The target was D,D-heptose 1,7-bisphosphate phosphatase from an unclassified member of the Elusimicrobiota, or possibly one domain of it, and the binder was a minibinder of 65 residues. The effects described here were computed from modelled interfaces; neither the structures nor the outcomes were measured by experiment.

Target sequence: MFRKNREDFRNIAIFLDRDGTIIEDKNYLSDPDQITLIPNTITALQLLKNNGFKLILTTNQSGISRGYFSRNKLKEIHDKLVTILGLNRIKLDGIYFCPHHPDKKCFCRKPSPGMALGAKKKFHLNLKKSYAIGDRMIDVEFARNFGGKGILVLTGHGKEEEAKNKSDYVAKDLLDAAQWITKSRFLRNRK

Starting binder sequence: MTEEEKRKLFKKAFDKYVKNNDPKDLLPGSEDSPVEEMSEEEIFEYMFSLYKDFPDEPKFKEFLK

Co-folded model of the target and the binder:
């Protein structure tokens, strides 16, 4: 009867914002040594991974188009982040970023769903059952635009965003978001 | 619309875009797929594949105007 629901043909992703959600926001972080995990991040990601979710980083990085740092520097930052998470047995399934200036007409800058659509194709995702988590309303709108559920975290800039929030849930931090996701998925699957 | 008709429609919009814009600006960066190495044709096929799967996405409606 039961088996492994995370290995069936219904792949569900958690789209994770980087700054203010997983790591402290450093205002155009440009040095791998500036990476500081937000408290409870490891516990949250372990909970999500253990429940079979795809963990996909999706981040707007206009610092590239603004000339503040290169794509190679961003790769160094993400390689360091992957190493830090890997020491705790957490593997991100994908990492996507938008390098474009906010004024550029591109397909990928959140709240456009472009990064999620690309991930859907690569990982065979069910976007309607998927989630996005971030500290800004653009992350909630990103989820709405790909047809999933949006969660606003109150870390980073989340408290400033809360007054106009239209998310499916407002979470204290990533761990609270992860707990809400796992409880909600359990309740929706009870029939 | 047939797939061939969708392809012709999308190709016309894509060629119009590329006339004044770098087609790499349509794509995200990814740690798994370096956009810098993609040809214009590869970018077209990727974007058309997304359009086929999500024809009602508002960004595609804007693109096809």
């Amino acid at each position: 009867m039961f088996r492994k629901n995370r290995e069936d043909f219904r792949n569900i992703a958690i789209f994770l914002d980087r700054d203010g959600t997983i790591i402290e926001d450093k205002n155009y972080l440009s040095d791998p040594d500036q990476i500081t995990l937000i408290p409870n991040t490891i516990t949250a990601l372990q909970l999500l991974k253990n429940n079979g979710f795809k963990l996909i980083l999706t981040t707007n990085q206009s610092g590239i188009s603004r000339g503040y740092f290169s794509r190679n520097k961003l790769k160094e930052i993400h390689d360091k982040l992957v190493t830090i998470l890997g020491l705790n047995r957490i593997k991100l399934d994908g990492i996507y970023f938008c390098p474009h200036h906010p004024d550029k007409k591109c397909f990928c800058r959140k709240p456009s769903p472009g990064m999620a659509l690309g991930a859907k194709k690569k990982f065979h995702l069910n976007l309607k059952k998927s989630y996005a988590i971030g500290d800004r309303m653009i992350d909630v709108e990103f989820a709405r635009n790909f047809g999933g559920k949006g969660i606003l975290v109150l870390t980073g800039h989340g408290k400033e965003e809360e007054a106009k929030n239209k998310s499916d849930y407002v979470a204290k931090d990533l761990l609270d978001a992860a707990q809400w996701i796992t409880k909600s998925r359990f309740l929706r699957n009870r029939k | 619309m047939t797939e061939e008709e969708k392809r012709k429609l999308f190709k016309k919009a894509f060629d119009k875009y590329v006339k004044n814009n770098d087609p790499k600006d349509l794509l995200p960066g990814s740690e798994d797929s370096p956009v810098e190495e993609m040809s214009e044709e590869e970018i077209f096929e990727y974007m058309f594949s997304l359009y086929k799967d999500f024809p009602d996405e508002p960004k595609f409606k804007e693109f096809l105007k």

In the starting model, a long binder loop ran along one side of the site. D25 paired with the target's K104, G29 and E31 made backbone hydrogen bonds to the target strand residues F97 and I95, S30 rested on Y96, and E31 also hydrogen-bonded to H78. D32 and E36 formed salt bridges with K122 and R71. Beyond the loop, M47, K59 and F60 gathered around the target's F107, while L50 and F54 lay against L117 and the neighbouring lysines K120 and K121. Each round below compared one variant with the running best, the most favorable design up to that point.

The first round combined G29Y and P34N, both in the long loop. Modeling suggested that, upon these substitutions, the binder gained affinity for the target, and the pair was carried forward. G29 had offered only its backbone bond to F97; Y29 kept that bond and laid its ring against R71, F97 and P99. Residue 34 had no steady contact before or after. The added aromatic surface may have helped, but the pair left the two contributions unseparated.

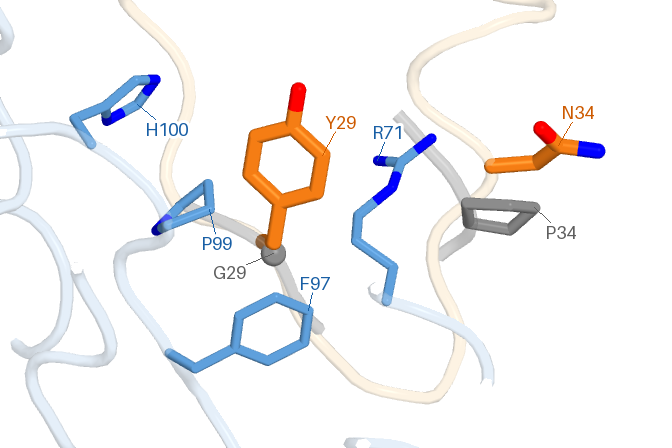
Close-up of G29Y and P34N near the target's R71, F97, P99 and H100, with the old side chains gray, the new ones orange and the target's residues blue. The close-ups each come from a single predicted structure, whose polar contacts are dashed; some don't hold up in repeat predictions, and the text doesn't count them.

The next round joined E36N in the loop to L50S in the second helix. Carrying both, the binder was expected to attach less firmly, and the running best stood. E36 had formed a salt bridge with R71, and L50 had covered L117. The variant's placement was too uncertain for its new contacts to be read. Losing a charge and a greasy side chain would plausibly weaken both spots, though neither loss could be blamed alone.

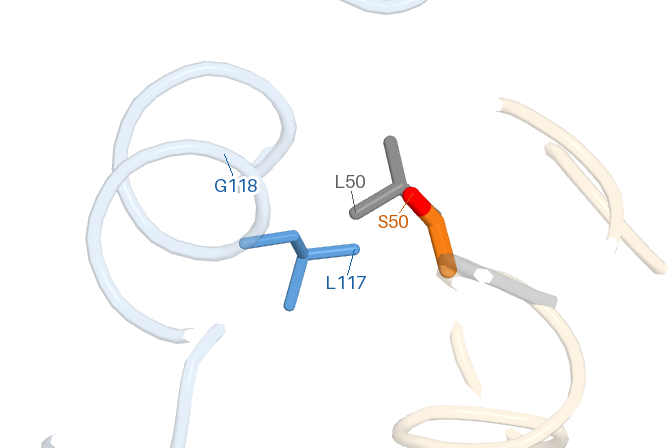
Close-up of L50S near the target's L117 and G118, with the variant laid onto the earlier design's pose.

Y29G then returned loop position 29 to glycine while N34 stayed in place. Applied to this binder, it was predicted to yield a binder equivalent to the running best, which was kept. The ring's contacts with R71, F97 and P99 vanished, as did the modelled salt bridges from E36 to R71 and from D53 to K120, but the backbone bond to F97 survived. The tyrosine ring therefore seemed not to be essential, and the source of the first round's gain remained open.

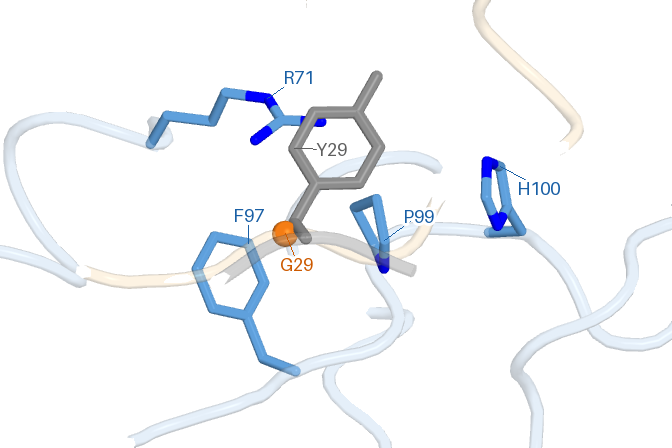
Close-up of Y29G near the target's R71, F97, P99 and H100.

K6L changed a residue in the first helix. Predicted binding, given this substitution, stayed level, and it was not carried forward. Neither K6 nor L6 had a steady contact with the target, which fits the flat result. Contacts from Y46 to K121 and from D53 to K120 were lost elsewhere, without a visible penalty.

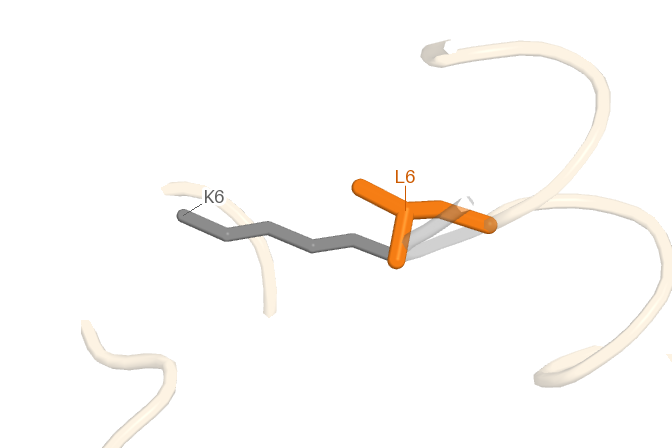
Close-up of K6L, where no target residue is close enough to be drawn.

S30G and E36S came together in the loop. The pair was flagged as probably looser than the running best, and it was set aside. S30 had rested on Y96, and E36 had bridged to R71. As the variant had no reliable modelled placement, its replacement contacts could not be described. Both substitutions removed side-chain atoms, and the second also removed a charge facing an arginine, but their effects could not be told apart.

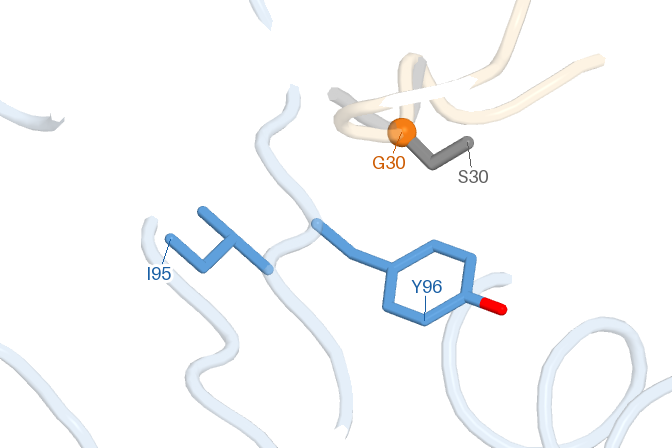
Close-up of S30G near the target's I95 and Y96.

Y29W exchanged one aromatic loop residue for a larger one. Modeling suggested that the binder retained its affinity for the target, and Y29 was kept. W29 touched the same R71, F97 and P99 and preserved the backbone bond to F97. Similar aromatic character probably explains the similar result. E31 gained contact with H78, while D53 lost its salt bridge with K120.

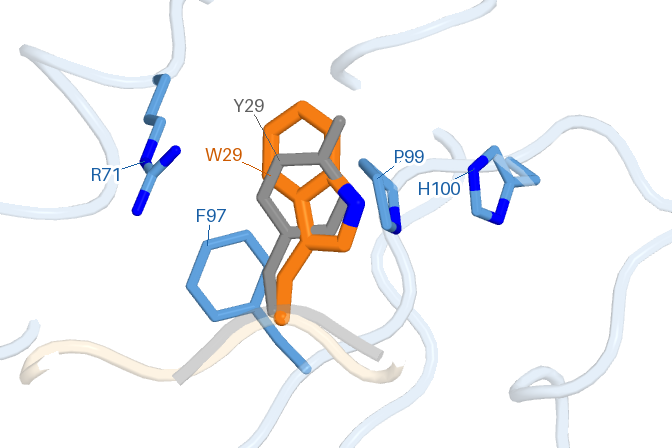
Close-up of Y29W near the target's R71, F97, P99 and H100.

L27P altered a loop residue that only grazed H100 and C108. Carrying it, the binder was predicted to attach more firmly, and P27 entered the running best. The proline grazed the same two residues. Elsewhere, D53 gained a salt bridge with K121, but E36 lost its bridge to R71 and Y46 its contact with K121. These mixed changes do not explain the improvement.

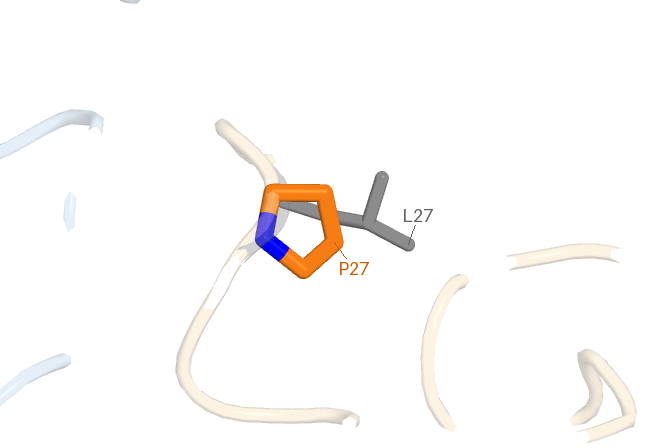
Close-up of L27P, where no target residue is close enough to be drawn.

D25T replaced an acidic loop residue with an uncharged one. Applied to this binder, it was predicted to yield a tighter binder, and T25 was carried forward. D25 had a salt bridge with K104 and a backbone hydrogen bond to H100. T25 gave these up but touched H100, K104 and C106, and its backbone bonded to that of F107. An uncharged side chain may suit this mixed surface better, although L26, P28 and Y29 each lost a contact.

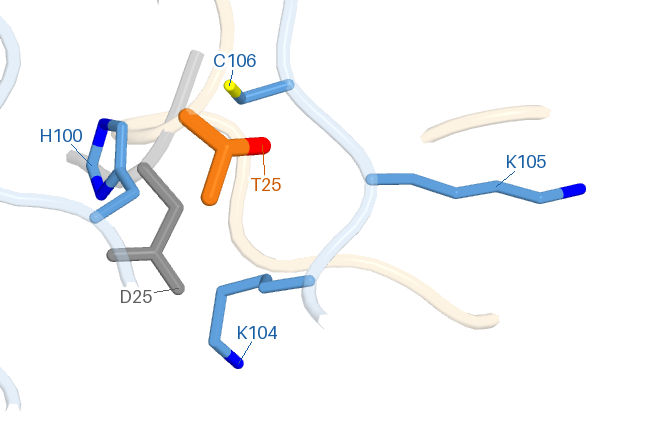
Close-up of D25T near the target's H100, K104, K105 and C106.

S49A removed a hydroxyl group from the second helix. Predicted binding, given this substitution, dropped, and S49 was retained. Both serine and alanine lay only lightly against K121, so the local contacts hardly changed. Serine's polarity may have suited the lysine better, but F63 also lost its contact with F107, and the cause stayed uncertain.

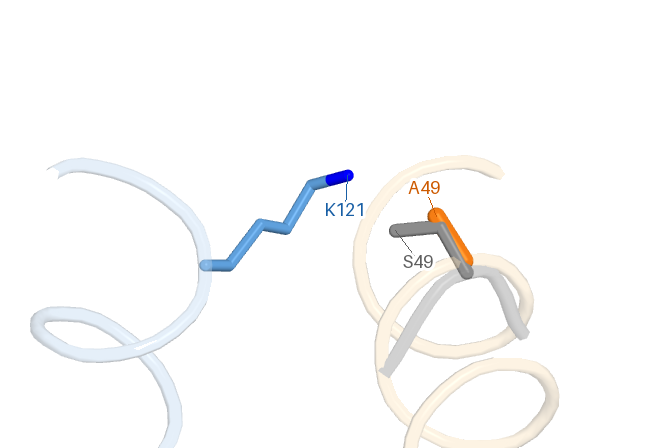
Close-up of S49A near the target's K121.

V35K placed a positive charge in the loop. It was flagged as probably much looser than the running best, and V35 stayed. Valine had lightly brushed R71; lysine kept no steady contact there. Repulsion between two positive charges is a likely reason. P28 and E31 gained contacts with G114 and F97, but F63 lost its contact with F107.

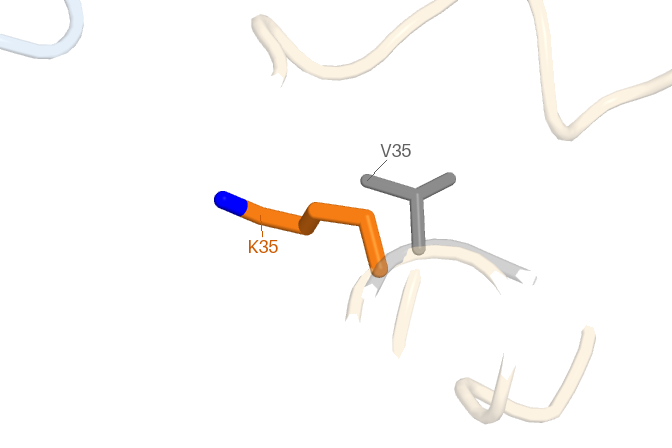
Close-up of V35K, where no target residue is close enough to be drawn.

F60A trimmed an aromatic residue in the third helix. Modeling suggested that the binder lost affinity for the target, and F60 was kept. The phenylalanine had covered F107, whereas alanine reached nothing steadily. The lost aromatic surface probably mattered more than the contacts gained by P28, Y46 and L50. D53 also lost its salt bridge with K121.

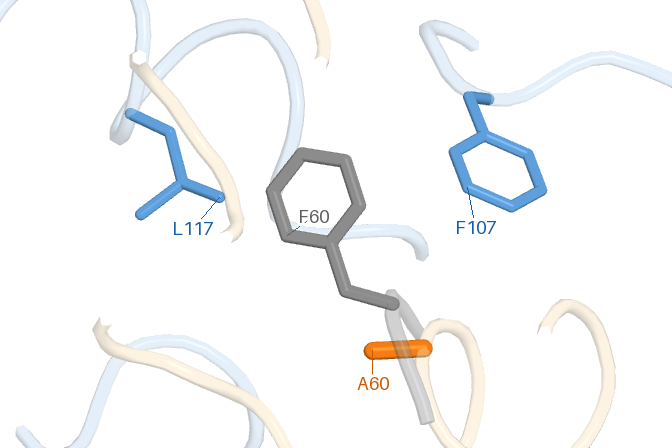
Close-up of F60A near the target's F107 and L117.

F63Y added a hydroxyl group in the same helix. Carrying it, the binder was predicted to attach with equal firmness, and F63 remained. Tyrosine stayed against F107 and added contacts with P113 and N145, including a hydrogen bond to N145. Those gains may have been offset elsewhere, since L26 and K59 lost contact with F107, and F54 with K120.

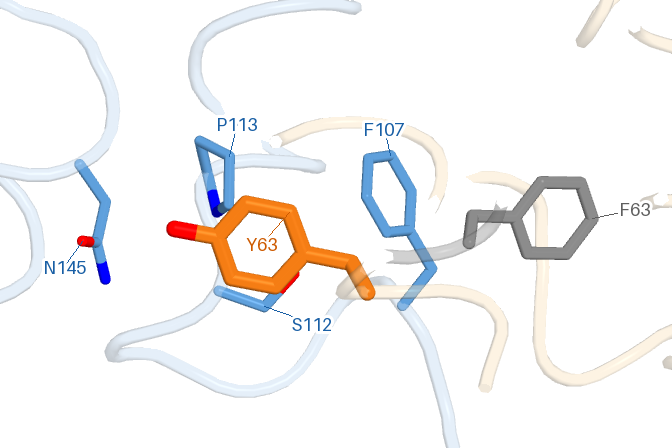
Close-up of F63Y near the target's F107, S112, P113 and N145, with the old binder laid onto the new pose.

Y29Q and S30G altered neighbouring loop residues. Applied together, they were predicted to yield a looser binder, and neither was kept. Y29 had touched F97, P99 and H100; Q29 lost H100 but gained a hydrogen bond to R71 and kept its backbone bond to F97. S30 had rested on Y96, with its backbone bonded to R71, while G30 only skimmed I95, Y96 and F97. Reduced side-chain surface may have contributed, but the two effects were inseparable.

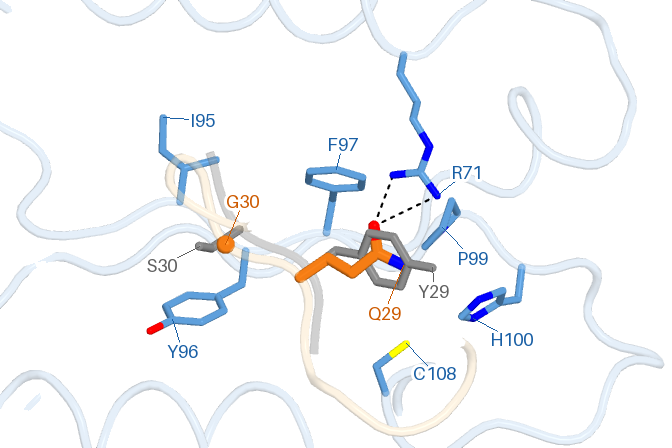
Close-up of Y29Q and S30G near the target's R71, I95, Y96, F97, P99, H100 and C108.

F54A and E57M changed the loop before the third helix. Predicted binding, given both, rose, and the pair was carried forward. F54 had covered L117 and K120, whereas A54 only grazed L117. E57 had touched L117; M57 reached P113, L117 and F146. The nonpolar methionine plausibly suited these nonpolar neighbours better than a charged glutamate, although the pair did not isolate its effect.

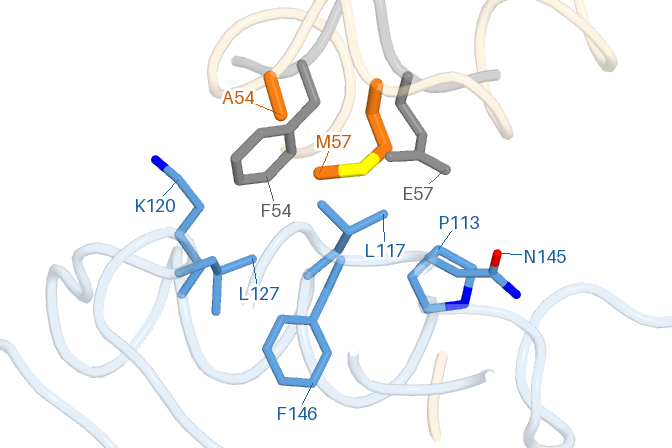
Close-up of F54A and E57M near the target's P113, L117, K120, L127, N145 and F146.

F60H substituted a more polar ring in the third helix. It was flagged as probably looser than the running best, and F60 stayed. Phenylalanine had covered both F107 and L117, but histidine held only L117. Its greater polarity was probably a poorer match for this greasy patch. K59 lost F107 and D53 its bridge to K120, while T25 gained a hydrogen bond to the backbone of K105.

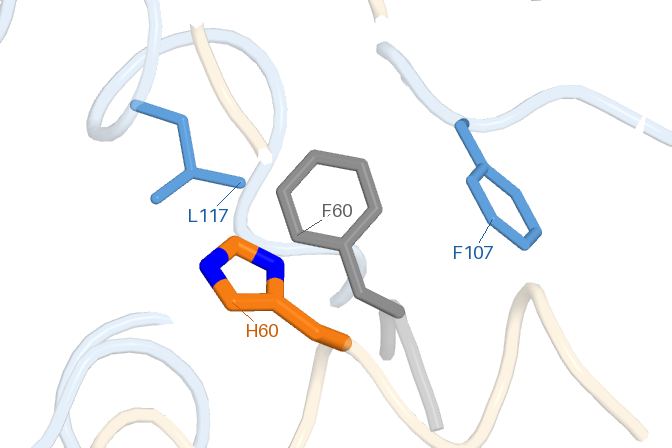
Close-up of F60H near the target's F107 and L117.

K59I exchanged a charged residue for a nonpolar one beside F60. Modeling suggested that the binder gained affinity for the target, and I59 entered the running best. Both side chains lay against F107 and P113, so the list of contacts did not change. Their character did: isoleucine probably matched these nonpolar partners better than lysine.

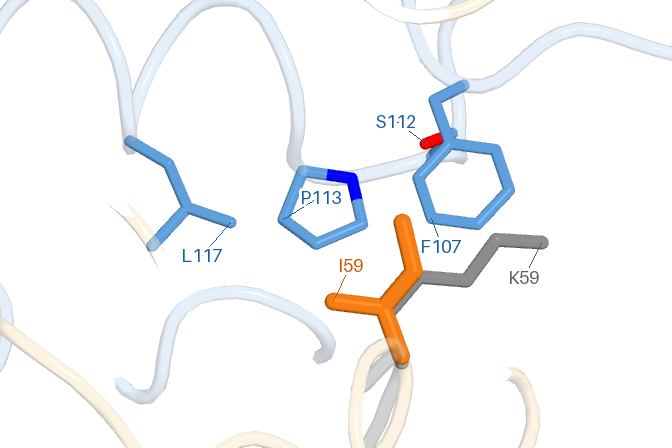
Close-up of K59I near the target's F107, S112, P113 and L117.

L50A shortened a nonpolar side chain in the second helix. Carrying it, the binder was predicted to attach less firmly, and L50 remained. Leucine had covered L117, G118 and K121; alanine held none of them steadily, probably because it was too small. P28 lost G114, and D53 lost its backbone bond to K120 and its contact with K121.

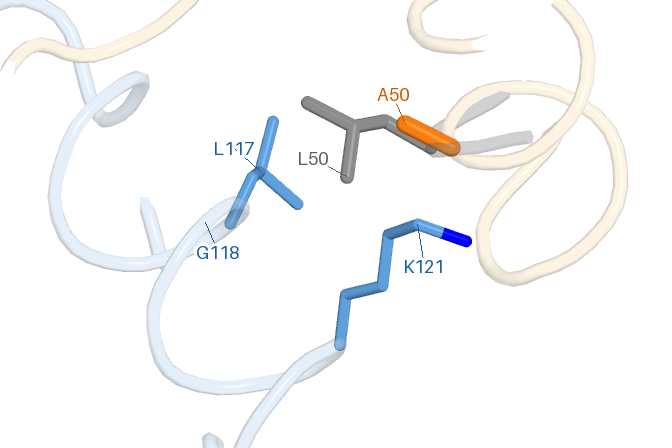
Close-up of L50A near the target's L117, G118 and K121.

L50F and F63Y enlarged one helix residue and added a hydroxyl to another. Applied together, they were predicted to yield a much looser binder, and neither was carried forward. F50 still touched L117, G118 and K121, and Y63 still touched F107. However, D53 lost its contacts with both K120 and K121. F63Y alone had been neutral in an earlier background, so the bulkier F50 is the likelier culprit, though this was not isolated.

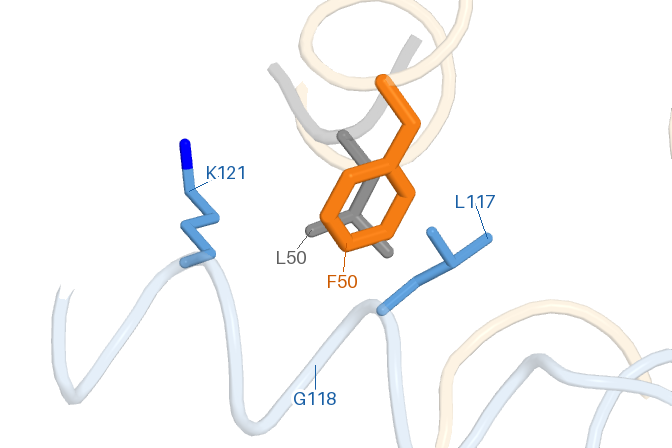
Close-up of L50F near the target's L117, G118 and K121.

The overall best was therefore the design completed by K59I. It carried D25T, L27P, G29Y, P34N, F54A, E57M and K59I, and was predicted to bind far better than the starting design.

Final binder sequence: MTEEEKRKLFKKAFDKYVKNNDPKTLPPYSEDSNVEEMSEEEIFEYMFSLYKDAPDMPIFKEFLK

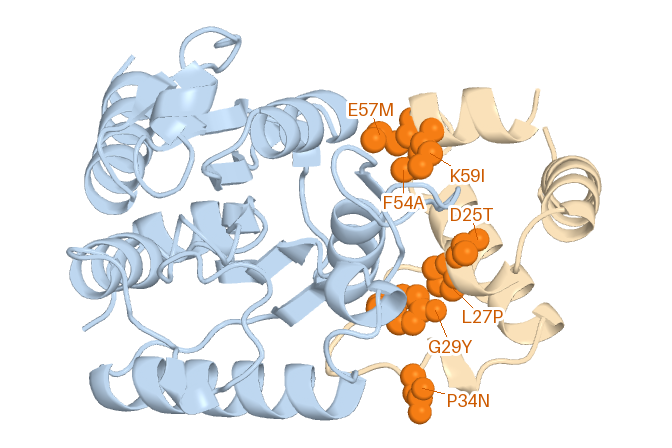
The whole final complex, with the target pale blue, the binder pale orange and the side chains that differ from the start shown as orange spheres.

Taken together, the predictions favored a binder with a nonpolar core against the target's F107, P113 and L117. F60 needed to stay a phenylalanine, since both alanine and histidine fared worse. Position 50 favored leucine: alanine was too small, and serine and phenylalanine appeared only in losing pairs. Isoleucine was preferred to lysine at 59, and methionine at 57 looked promising, though it was tested only alongside F54A. Position 63 accepted phenylalanine or, on its own, tyrosine.

Along the loop, threonine was favored at 25 and proline at 27, the latter for reasons the contacts did not reveal. Position 29 tolerated glycine, tyrosine or tryptophan while its backbone bond to F97 persisted. S30 was best left alone, as glycine there featured in two losing pairs, and serine was preferred to alanine at 49.

The target's many basic residues make acidic partners such as D32 and D53 sensible, but neither was tested directly. Nor was every salt bridge decisive: the one from E36 to R71 disappeared in a round that improved the prediction. The clearest things to avoid were a positive charge at 35, near R71, and the loss of nonpolar surface at 50 or 60.